Mutating a Minibinder Against a PPOX Class F420-Dependent Oxidoreductase

The target was a PPOX class F420-dependent oxidoreductase from the Terrabacteria group.

Target sequence: MSEADKSTGETPAARVDPPSSHVDLLERPIFAHLATVRPDGWPLSNPMWFLWEPGEGVIKLTHTTARHTYGNLQREPRVALSMADPEDPYRYLQVRGVVEAVERDPVGAFYQVLQLRYRGHASEVKDRDVRVVLTVRPVAFRAWPRETVPRG

Starting binder sequence: SKQFPRDLGFALRVLGEVLKIFVKEYEKSGGNLSKKQWEKFLKNLKNALTLIKEAFEIGIKEAEKERRRRRQ

The predicted pose of the binder on its target:
């Protein structure tokens, strides 16, 4: 286990809260589209399962190190997420965030949390050796349609 | 090391999700779950307990490594 896991988990960071009008899009088991930057500078967008951790103010996703994502995120940890209401595609939440941790899932337990949330059942996680948990810290939220109750 | 608390935390969340699904199905059925529903729950419960056990097994191995390092 590297010391990097320890240091990334202890850095205090200002937390941003999701807009109350769209927080259900973080709480429901819908797809989030994760945007990352490839080495050649082109964007990459993938649908992902995710878990909103309101106590920590972070979004966690599962991935594997068998893809280039680990190296890409070390080079460019800034990411975006988009979650649309499955019943109203004009209602969605945008997240600008930073991947603050990429940590092993050697039990496969986090992947099974997501399996149960999204599928209602869990199955054996055969790729535990390359499974990781991505922790994304939001730095901004943008809700669409915009909130109708401005600061006043 | 943060590995053990993290692994255990995720395993406990698997158990929590299994129990949430069960309670929801139990309430919806008025307490009359089918044999298939009971078998599904017991299989998922056994799996969740196995993950908890595995988290402890990994944690024990890490603790043994730490003790050896401290003696050096």
């Amino acid at each position: 286990m590297s010391e990097a896991d320890k240091s990334t988990g202890e850095t205090p960071a200002a937390r941003v809260d999701p807009p109350s009008s769209h927080v259900d899009l973080l709480e429901r088991p819908i797809f989030a589209h994760l945007a990352t930057v490839r080495p050649d500078g082109w964007p990459l967008s993938n649908p992902m399962w995710f878990l909103w951790e309101p106590g920590e103010g972070v979004i966690k996703l599962t991935h594997t190190t068998a893809r280039h994502t680990y190296g890409n995120l070390q080079r460019e940890p800034r990411v975006a997420l988009s979650m649309a209401d499955p019943e109203d595609p004009y209602r969605y939440l945008q997240v600008r965030g930073v991947v603050e941790a990429v940590e092993r899932d050697p039990v496969g337990a986090f992947y099974q949390v997501l399996q149960l949330r999204y599928r209602g059942h869990a199955s054996e996680v055969k790729d535990r050796d390359v499974r990781v948990v991505l922790t994304v810290r939001p730095v901004a939220f943008r809700a669409w349609p915009r909130e109708t109750v401005p600061r006043g | 090391s943060k590995q053990f608390p993290r692994d255990l935390g995720f395993a406990l969340r698997v158990l929590g999700e299994v129990l949430k699904i069960f309670v929801k199905e139990y309430e919806k059925s008025g307490g009359n779950l089918s044999k298939k529903q009971w078998e599904k729950f017991l299989k998922n419960l056994k799996n969740a307990l196995t993950l908890i056990k595995e988290a402890f097994e990994i944690g024990i191995k890490e603790a043994e490594k730490e003790r050896r390092r401290r003696r050096q």

All structures and changes in binding described here were predicted by computer, and none was measured.

The first design changed aspartate 7 to tyrosine in the binder's first helix. This form was predicted to perform worse than the parent, meaning the best design so far. Asp7 had rested against the target's Pro106 and Val107, whereas Tyr7 kept only Pro106. The larger ring apparently fitted this loop less well.

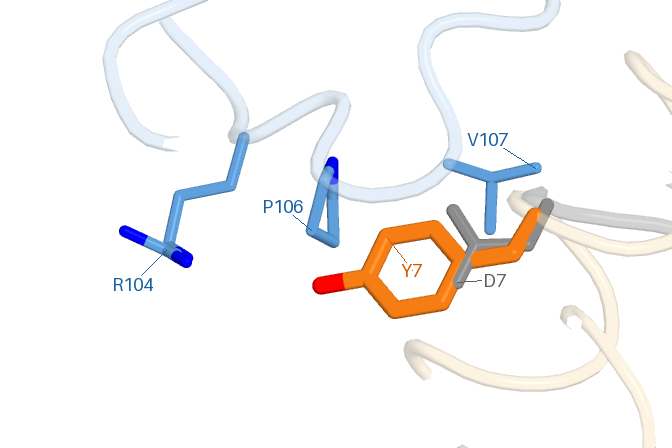
Aspartate 7 to tyrosine near the target's Arg104, Pro106 and Val107, with the old side chain gray, the new one orange and target residues blue. Throughout, dashed lines are the polar contacts of just the one model drawn; a bond that most other predictions lack is treated as absent in the text.

A design combining glutamate 17 to alanine with leucine 51 to phenylalanine was set against the parent, and its computed binding was far inferior. Glu17 had lain against the target's Leu116 and Arg117, and Leu51, in the second helix, against its Val107, Ala109 and Gln112. The variant could not be placed reliably on the target, so either lost packing or a crowding ring could have been responsible.

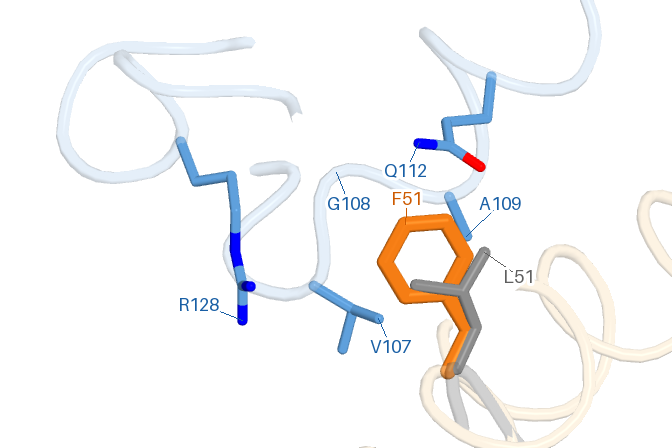
Leucine 51 to phenylalanine, with the target's Val107, Ala109, Gln112 and Arg128.

When the binder carried phenylalanine 10 to asparagine and alanine 55 to phenylalanine, its predicted affinity fell sharply. Phe10 had occupied a hydrophobic patch formed by the target's Ala109, Phe110 and Val133, while Ala55 only grazed its Val107. No dependable complex emerged. A small amide would cover that patch poorly, although the added bulk at position 55 may also have interfered.

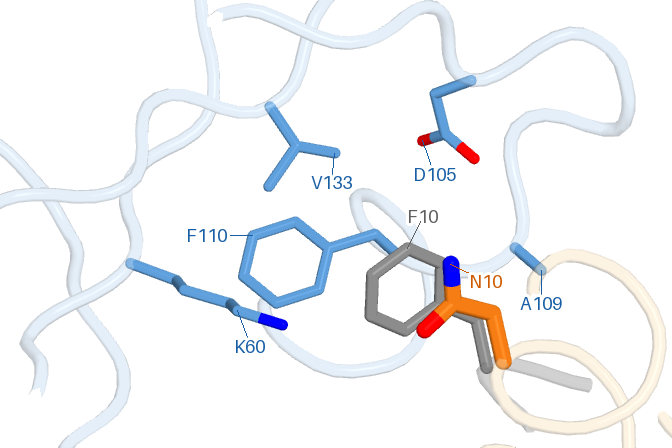
Phenylalanine 10 to asparagine, with the target's Lys60, Ala109, Phe110 and Val133.

With phenylalanine 10 to methionine and valine 14 to isoleucine, the binder performed far worse in the model than the parent. Val14 had nestled among Ala109, Gln112, Val113 and Leu116 of a target helix. Both replacements were hydrophobic, yet the binding arrangement became uncertain. Shape probably mattered, whether through the missing flat ring at position 10 or the extra carbon at 14.

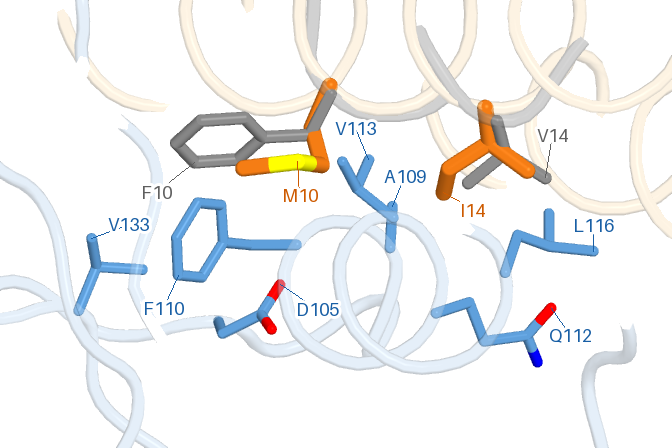
Phenylalanine 10 to methionine and valine 14 to isoleucine, laid onto the earlier design's pose, with the target's Ala109, Phe110, Val113 and Leu116.

Pairing isoleucine 21 to valine with glutamate 54 to phenylalanine gave modelled binding far inferior to the parent's. Ile21 had touched the target's Gly120, and Glu54 had formed a salt bridge with its Arg128. The mutations shortened one side chain and removed the other's charge, and no convincing complex remained in which to separate their effects.

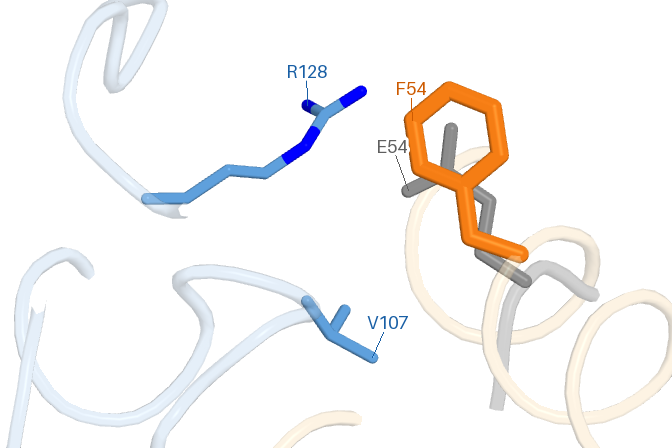
Glutamate 54 to phenylalanine, with the target's Val107 and Arg128.

Glutamate 54 to phenylalanine alone also made the predicted affinity drop steeply. Again the binder found no well-defined position, so this mutation was sufficient to account for the preceding result. Phenylalanine cannot form a salt bridge with the target's Arg128, and its bulk may have added to the cost.

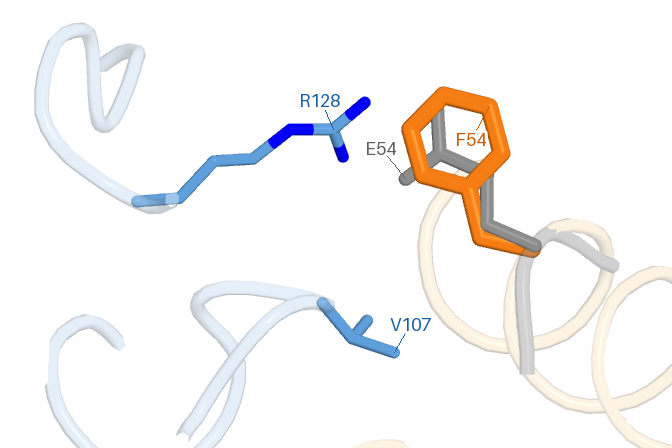
Glutamate 54 to phenylalanine, beside the target's Val107 and Arg128.

The form bearing arginine 6 to serine and asparagine 47 to lysine was predicted to perform far worse than the parent. Arg6 had made a salt bridge with Glu103 on a target strand, and Asn47 a hydrogen bond with the target's Gln112. The model could not settle on a complex. Losing the charge pair was a plausible cause, but the new lysine could not be excluded.

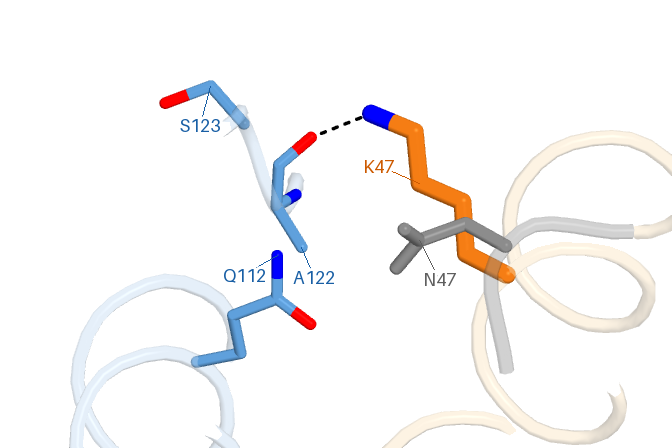
Asparagine 47 to lysine, with the target's Gln112, Ala122 and Ser123.

The valine 14 to serine variant was indistinguishable from the parent in computed binding. Ser14 only brushed the target's Gln112, Val113 and Leu116, where valine had fitted closely, while the binder's Asn44 gained a hydrogen bond to the backbone of the target's Gly120. That bond may have offset the lost packing. The parent was retained.

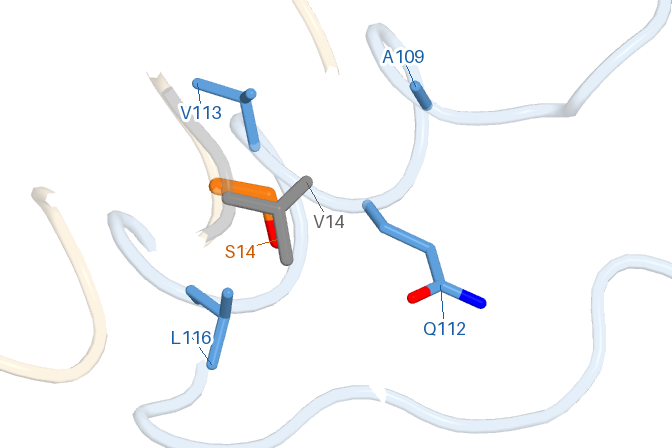
Valine 14 to serine, with the target's Ala109, Gln112, Val113 and Leu116.

When the binder carried glutamate 17 to leucine, its predicted affinity rose. Glu17 had contacted the target's Leu116 and Arg117, whereas Leu17 lay against Val113 and Leu116. These two hydrophobic residues probably preferred a nonpolar neighbor to a carboxylate, which is costly to shield from water. This design became the parent.

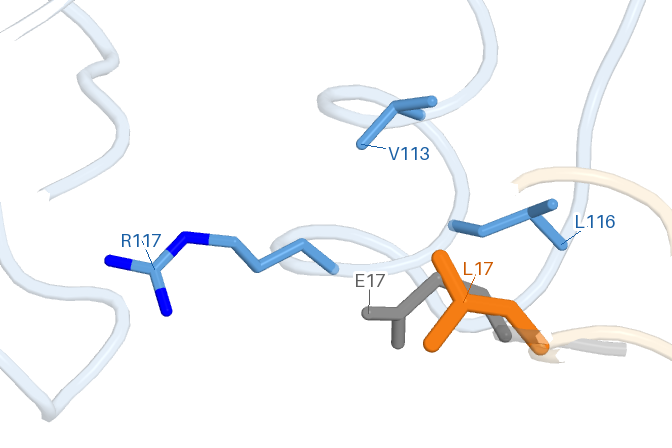
Glutamate 17 to leucine, with the target's Val113, Leu116 and Arg117.

With phenylalanine 10 to tyrosine and leucine 51 to alanine, the binder performed better in the model and replaced the parent. Tyr10 kept the ring against the target's Ala109 and Phe110 and added a hydrogen bond to its Lys60. Ala51 gave up most of leucine's packing. Elsewhere, the binder's Asn44 met the target's His121 and hydrogen-bonded to the Ala122 backbone, and Glu54 gained contact with the target's Val107. The smaller residue may have let the second helix settle differently, but neither mutation was tested alone.

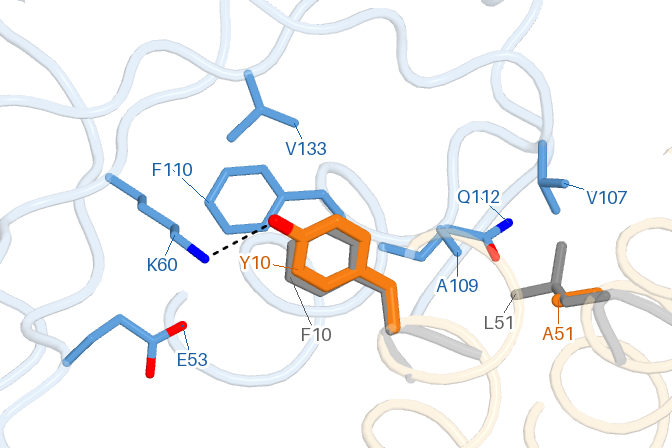
Phenylalanine 10 to tyrosine and leucine 51 to alanine, with the target's Lys60, Val107, Ala109, Phe110 and Gln112.

A design with leucine 17 to isoleucine and asparagine 47 to leucine matched the parent in predicted binding and was not kept. Ile17 held the target's Leu116 but lost Val113. Leu47 exchanged the hydrogen bond to Gln112 for packing on the target's loop residues Ala122 and Ser123. A loss and a gain may have cancelled, or both may have been minor.

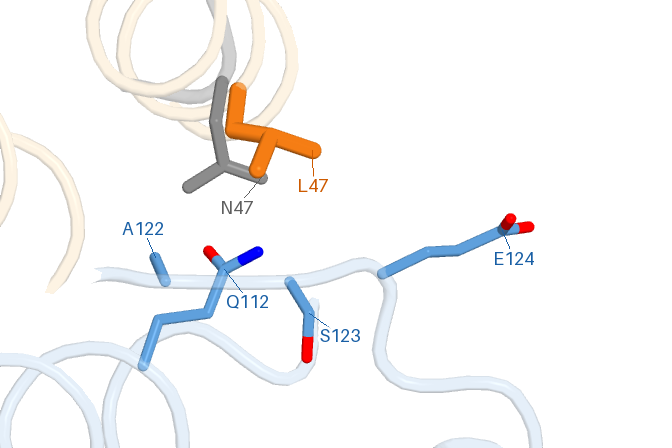
Asparagine 47 to leucine, with the target's Gln112, Ala122, Ser123 and Glu124.

Introducing arginine 6 to tyrosine and glutamate 54 to alanine lowered the computed affinity greatly. Tyr6 left the target's Glu103 and merely skimmed its Glu56, while Ala54 kept the target's Val107 but could not pair with Arg128. The loss of two salt bridges probably outweighed a new hydrogen bond from Tyr10 to the target's Glu53.

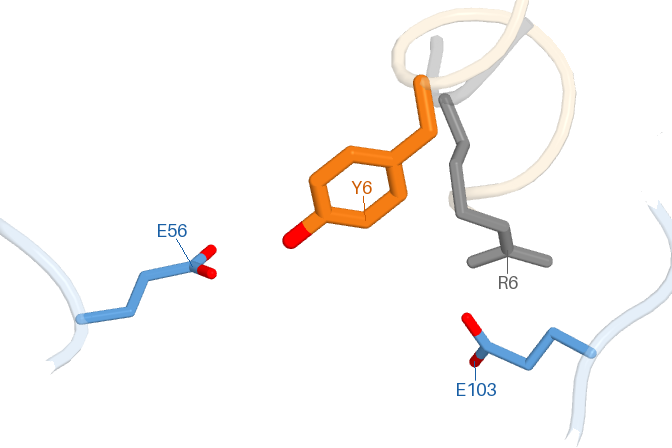
Arginine 6 to tyrosine, with the target's Glu56 and Glu103.

The form with glutamine 3 to glutamate and asparagine 44 to valine was predicted to perform far worse than the parent. Gln3 had hydrogen-bonded to the backbone of the target's Arg104 and leaned on Pro106, but Glu3 made no lasting contact. Val44 lost the packing on the target's His121 and the bond to Ala122. The binder's Arg13 gained contact with the target's Val113, which apparently did not make up for removing two amides that gripped the target's backbone.

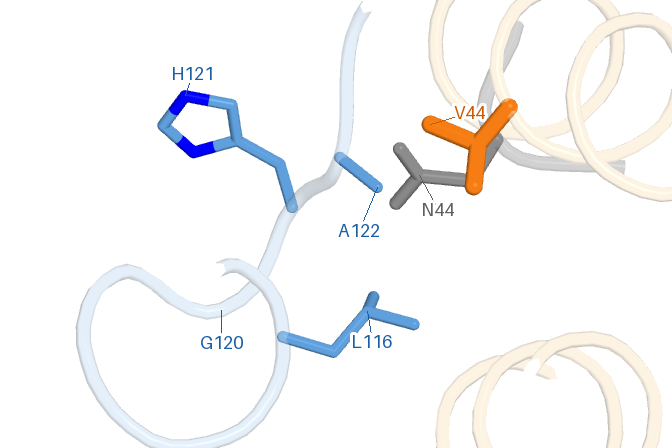
Asparagine 44 to valine, with the target's Leu116, Gly120, His121 and Ala122.

For leucine 17 to methionine with asparagine 44 to threonine, modelled binding was indistinguishable from that of the parent, which stayed. Met17 retained the target's Val113 and Leu116 and also reached Arg117, and the binder's Arg13 again met Val113. Thr44 scarcely touched the target's Ala122. The contacts of Asn44 thus seemed dispensable, at least alongside this added packing.

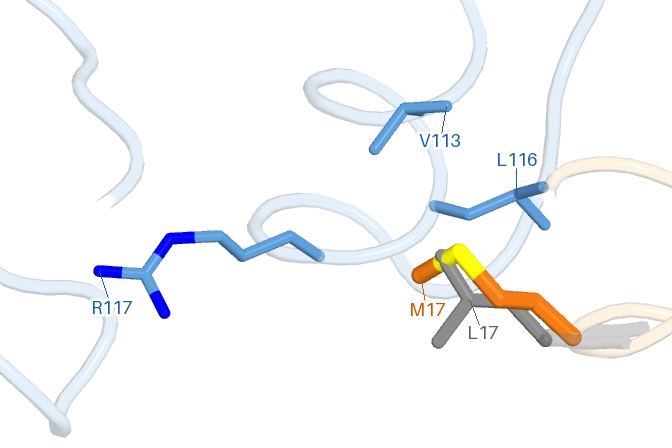
Leucine 17 to methionine, with the target's Val113, Leu116 and Arg117.

When the binder carried tyrosine 10 to glutamate and lysine 40 to arginine, its predicted affinity fell. Glu10 still touched the target's Ala109 and Phe110, but lost the bond to Lys60 and brought a negative charge near its Glu53. That repulsion probably counted for more than the added packing, which included Arg40 on the target's His121, where Lys40 had only grazed Gly120.

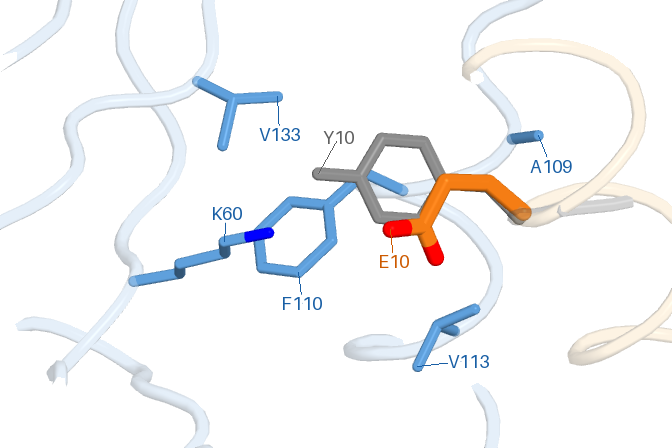
Tyrosine 10 to glutamate, with the target's Lys60, Ala109, Phe110 and Val133.

With asparagine 47 to methionine and isoleucine 58 to leucine, the binder performed better in the model and became the parent. Met47 traded the hydrogen bond to the target's Gln112 for packing on Ala122 and Ser123, while Leu58 rested on the target's Pro106 as isoleucine had. Leu47 had made the same trade in a design that gained nothing, so the contacts alone did not explain the improvement.

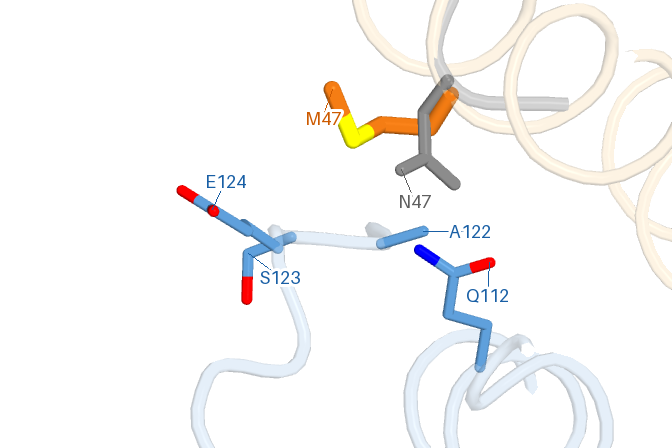
Asparagine 47 to methionine, with the target's Gln112, Ala122, Ser123 and Glu124.

The methionine 47 to histidine variant was computed to bind about as well as the parent, and methionine was kept. His47 lay against the same target residues, Ala122 and Ser123. This loop seemed to accept a polar ring as readily as a flexible nonpolar chain.

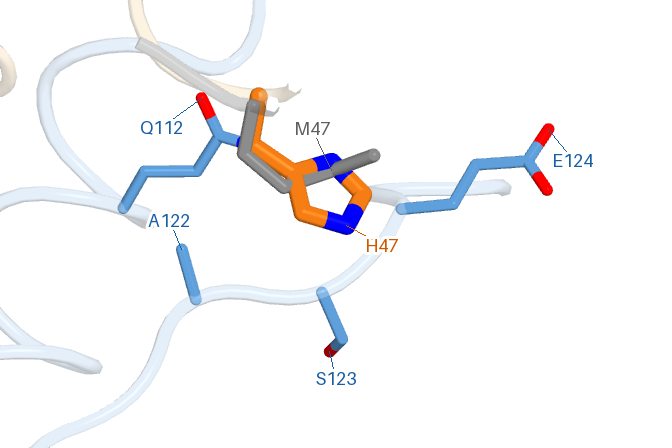
Methionine 47 to histidine, with the target's Gln112, Ala122, Ser123 and Glu124.

Introducing glutamine 3 to phenylalanine and leucine 17 to arginine reduced the predicted affinity. Phe3 lost the hold on the target's Arg104 and Pro106, although the binder's Arg6 took over a hydrogen bond to the Arg104 backbone. Arg17 still lay on the target's Val113 and Leu116, but put a charge beside hydrophobic residues. Either change could have been the costly one.

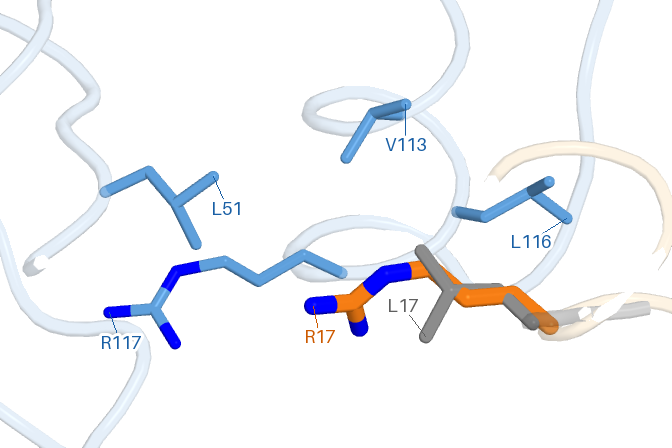
Leucine 17 to arginine, with the target's Val113, Leu116 and Arg117.

The form with glutamine 3 to asparagine and arginine 13 to glutamate was predicted to perform worse than the parent. Asn3, one carbon shorter, made no stable contact, and Glu13 touched the target's Val113 in place of forming a salt bridge with its Glu53. Arg6 again bonded to the target's Arg104 backbone, and the binder's Asp7 no longer sat near the like charge of the target's Asp105, but these gains apparently did not cover the losses.

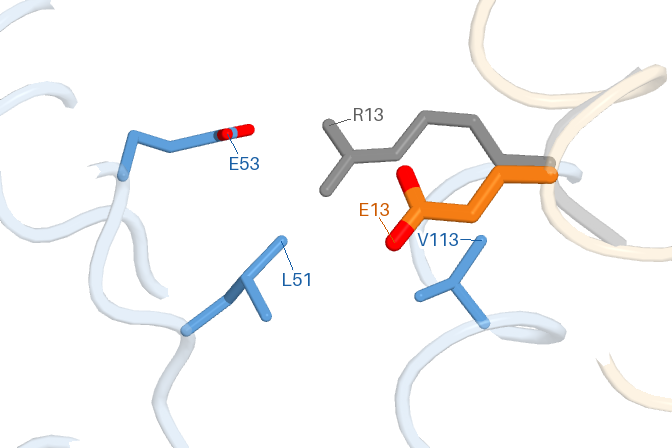
Arginine 13 to glutamate, with the target's Leu51, Glu53 and Val113.

The best design overall carried phenylalanine 10 to tyrosine, glutamate 17 to leucine, asparagine 47 to methionine, leucine 51 to alanine and isoleucine 58 to leucine. It was predicted to bind far better than the starting binder, with a confidently modelled interface.

Final binder sequence: SKQFPRDLGYALRVLGLVLKIFVKEYEKSGGNLSKKQWEKFLKNLKMALTAIKEAFELGIKEAEKERRRRRQ

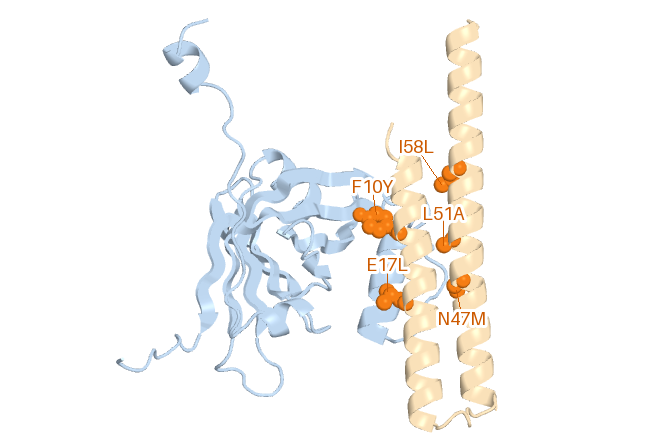
The whole final complex, with the target pale blue, the binder pale orange and the side chains that differ from the start as orange spheres.

Along the binder's first helix, the predictions favored an aromatic ring at position 10, against the target's Ala109 and Phe110, with tyrosine also reaching Lys60. They favored a nonpolar residue such as leucine at 17, against the target's Val113 and Leu116, and accepted valine or serine at 14. Around this center they favored keeping the binder's Arg6, Arg13 and Glu54 opposite the target's Glu103, Glu53 and Arg128, and Gln3 on the target's Arg104 backbone, although only position 54 was tested alone. On the second helix, the best-performing combination had methionine or histidine at 47, alanine at 51 and leucine at 58.

The predictions argued against tyrosine at 7 and phenylalanine at 54. Less firmly, since these came in pairs of mutations, they argued against other broken salt bridges, acidic residues near the target's Glu53, loss of the ring at 10, and phenylalanine at 51 or 55 beside the target's Val107.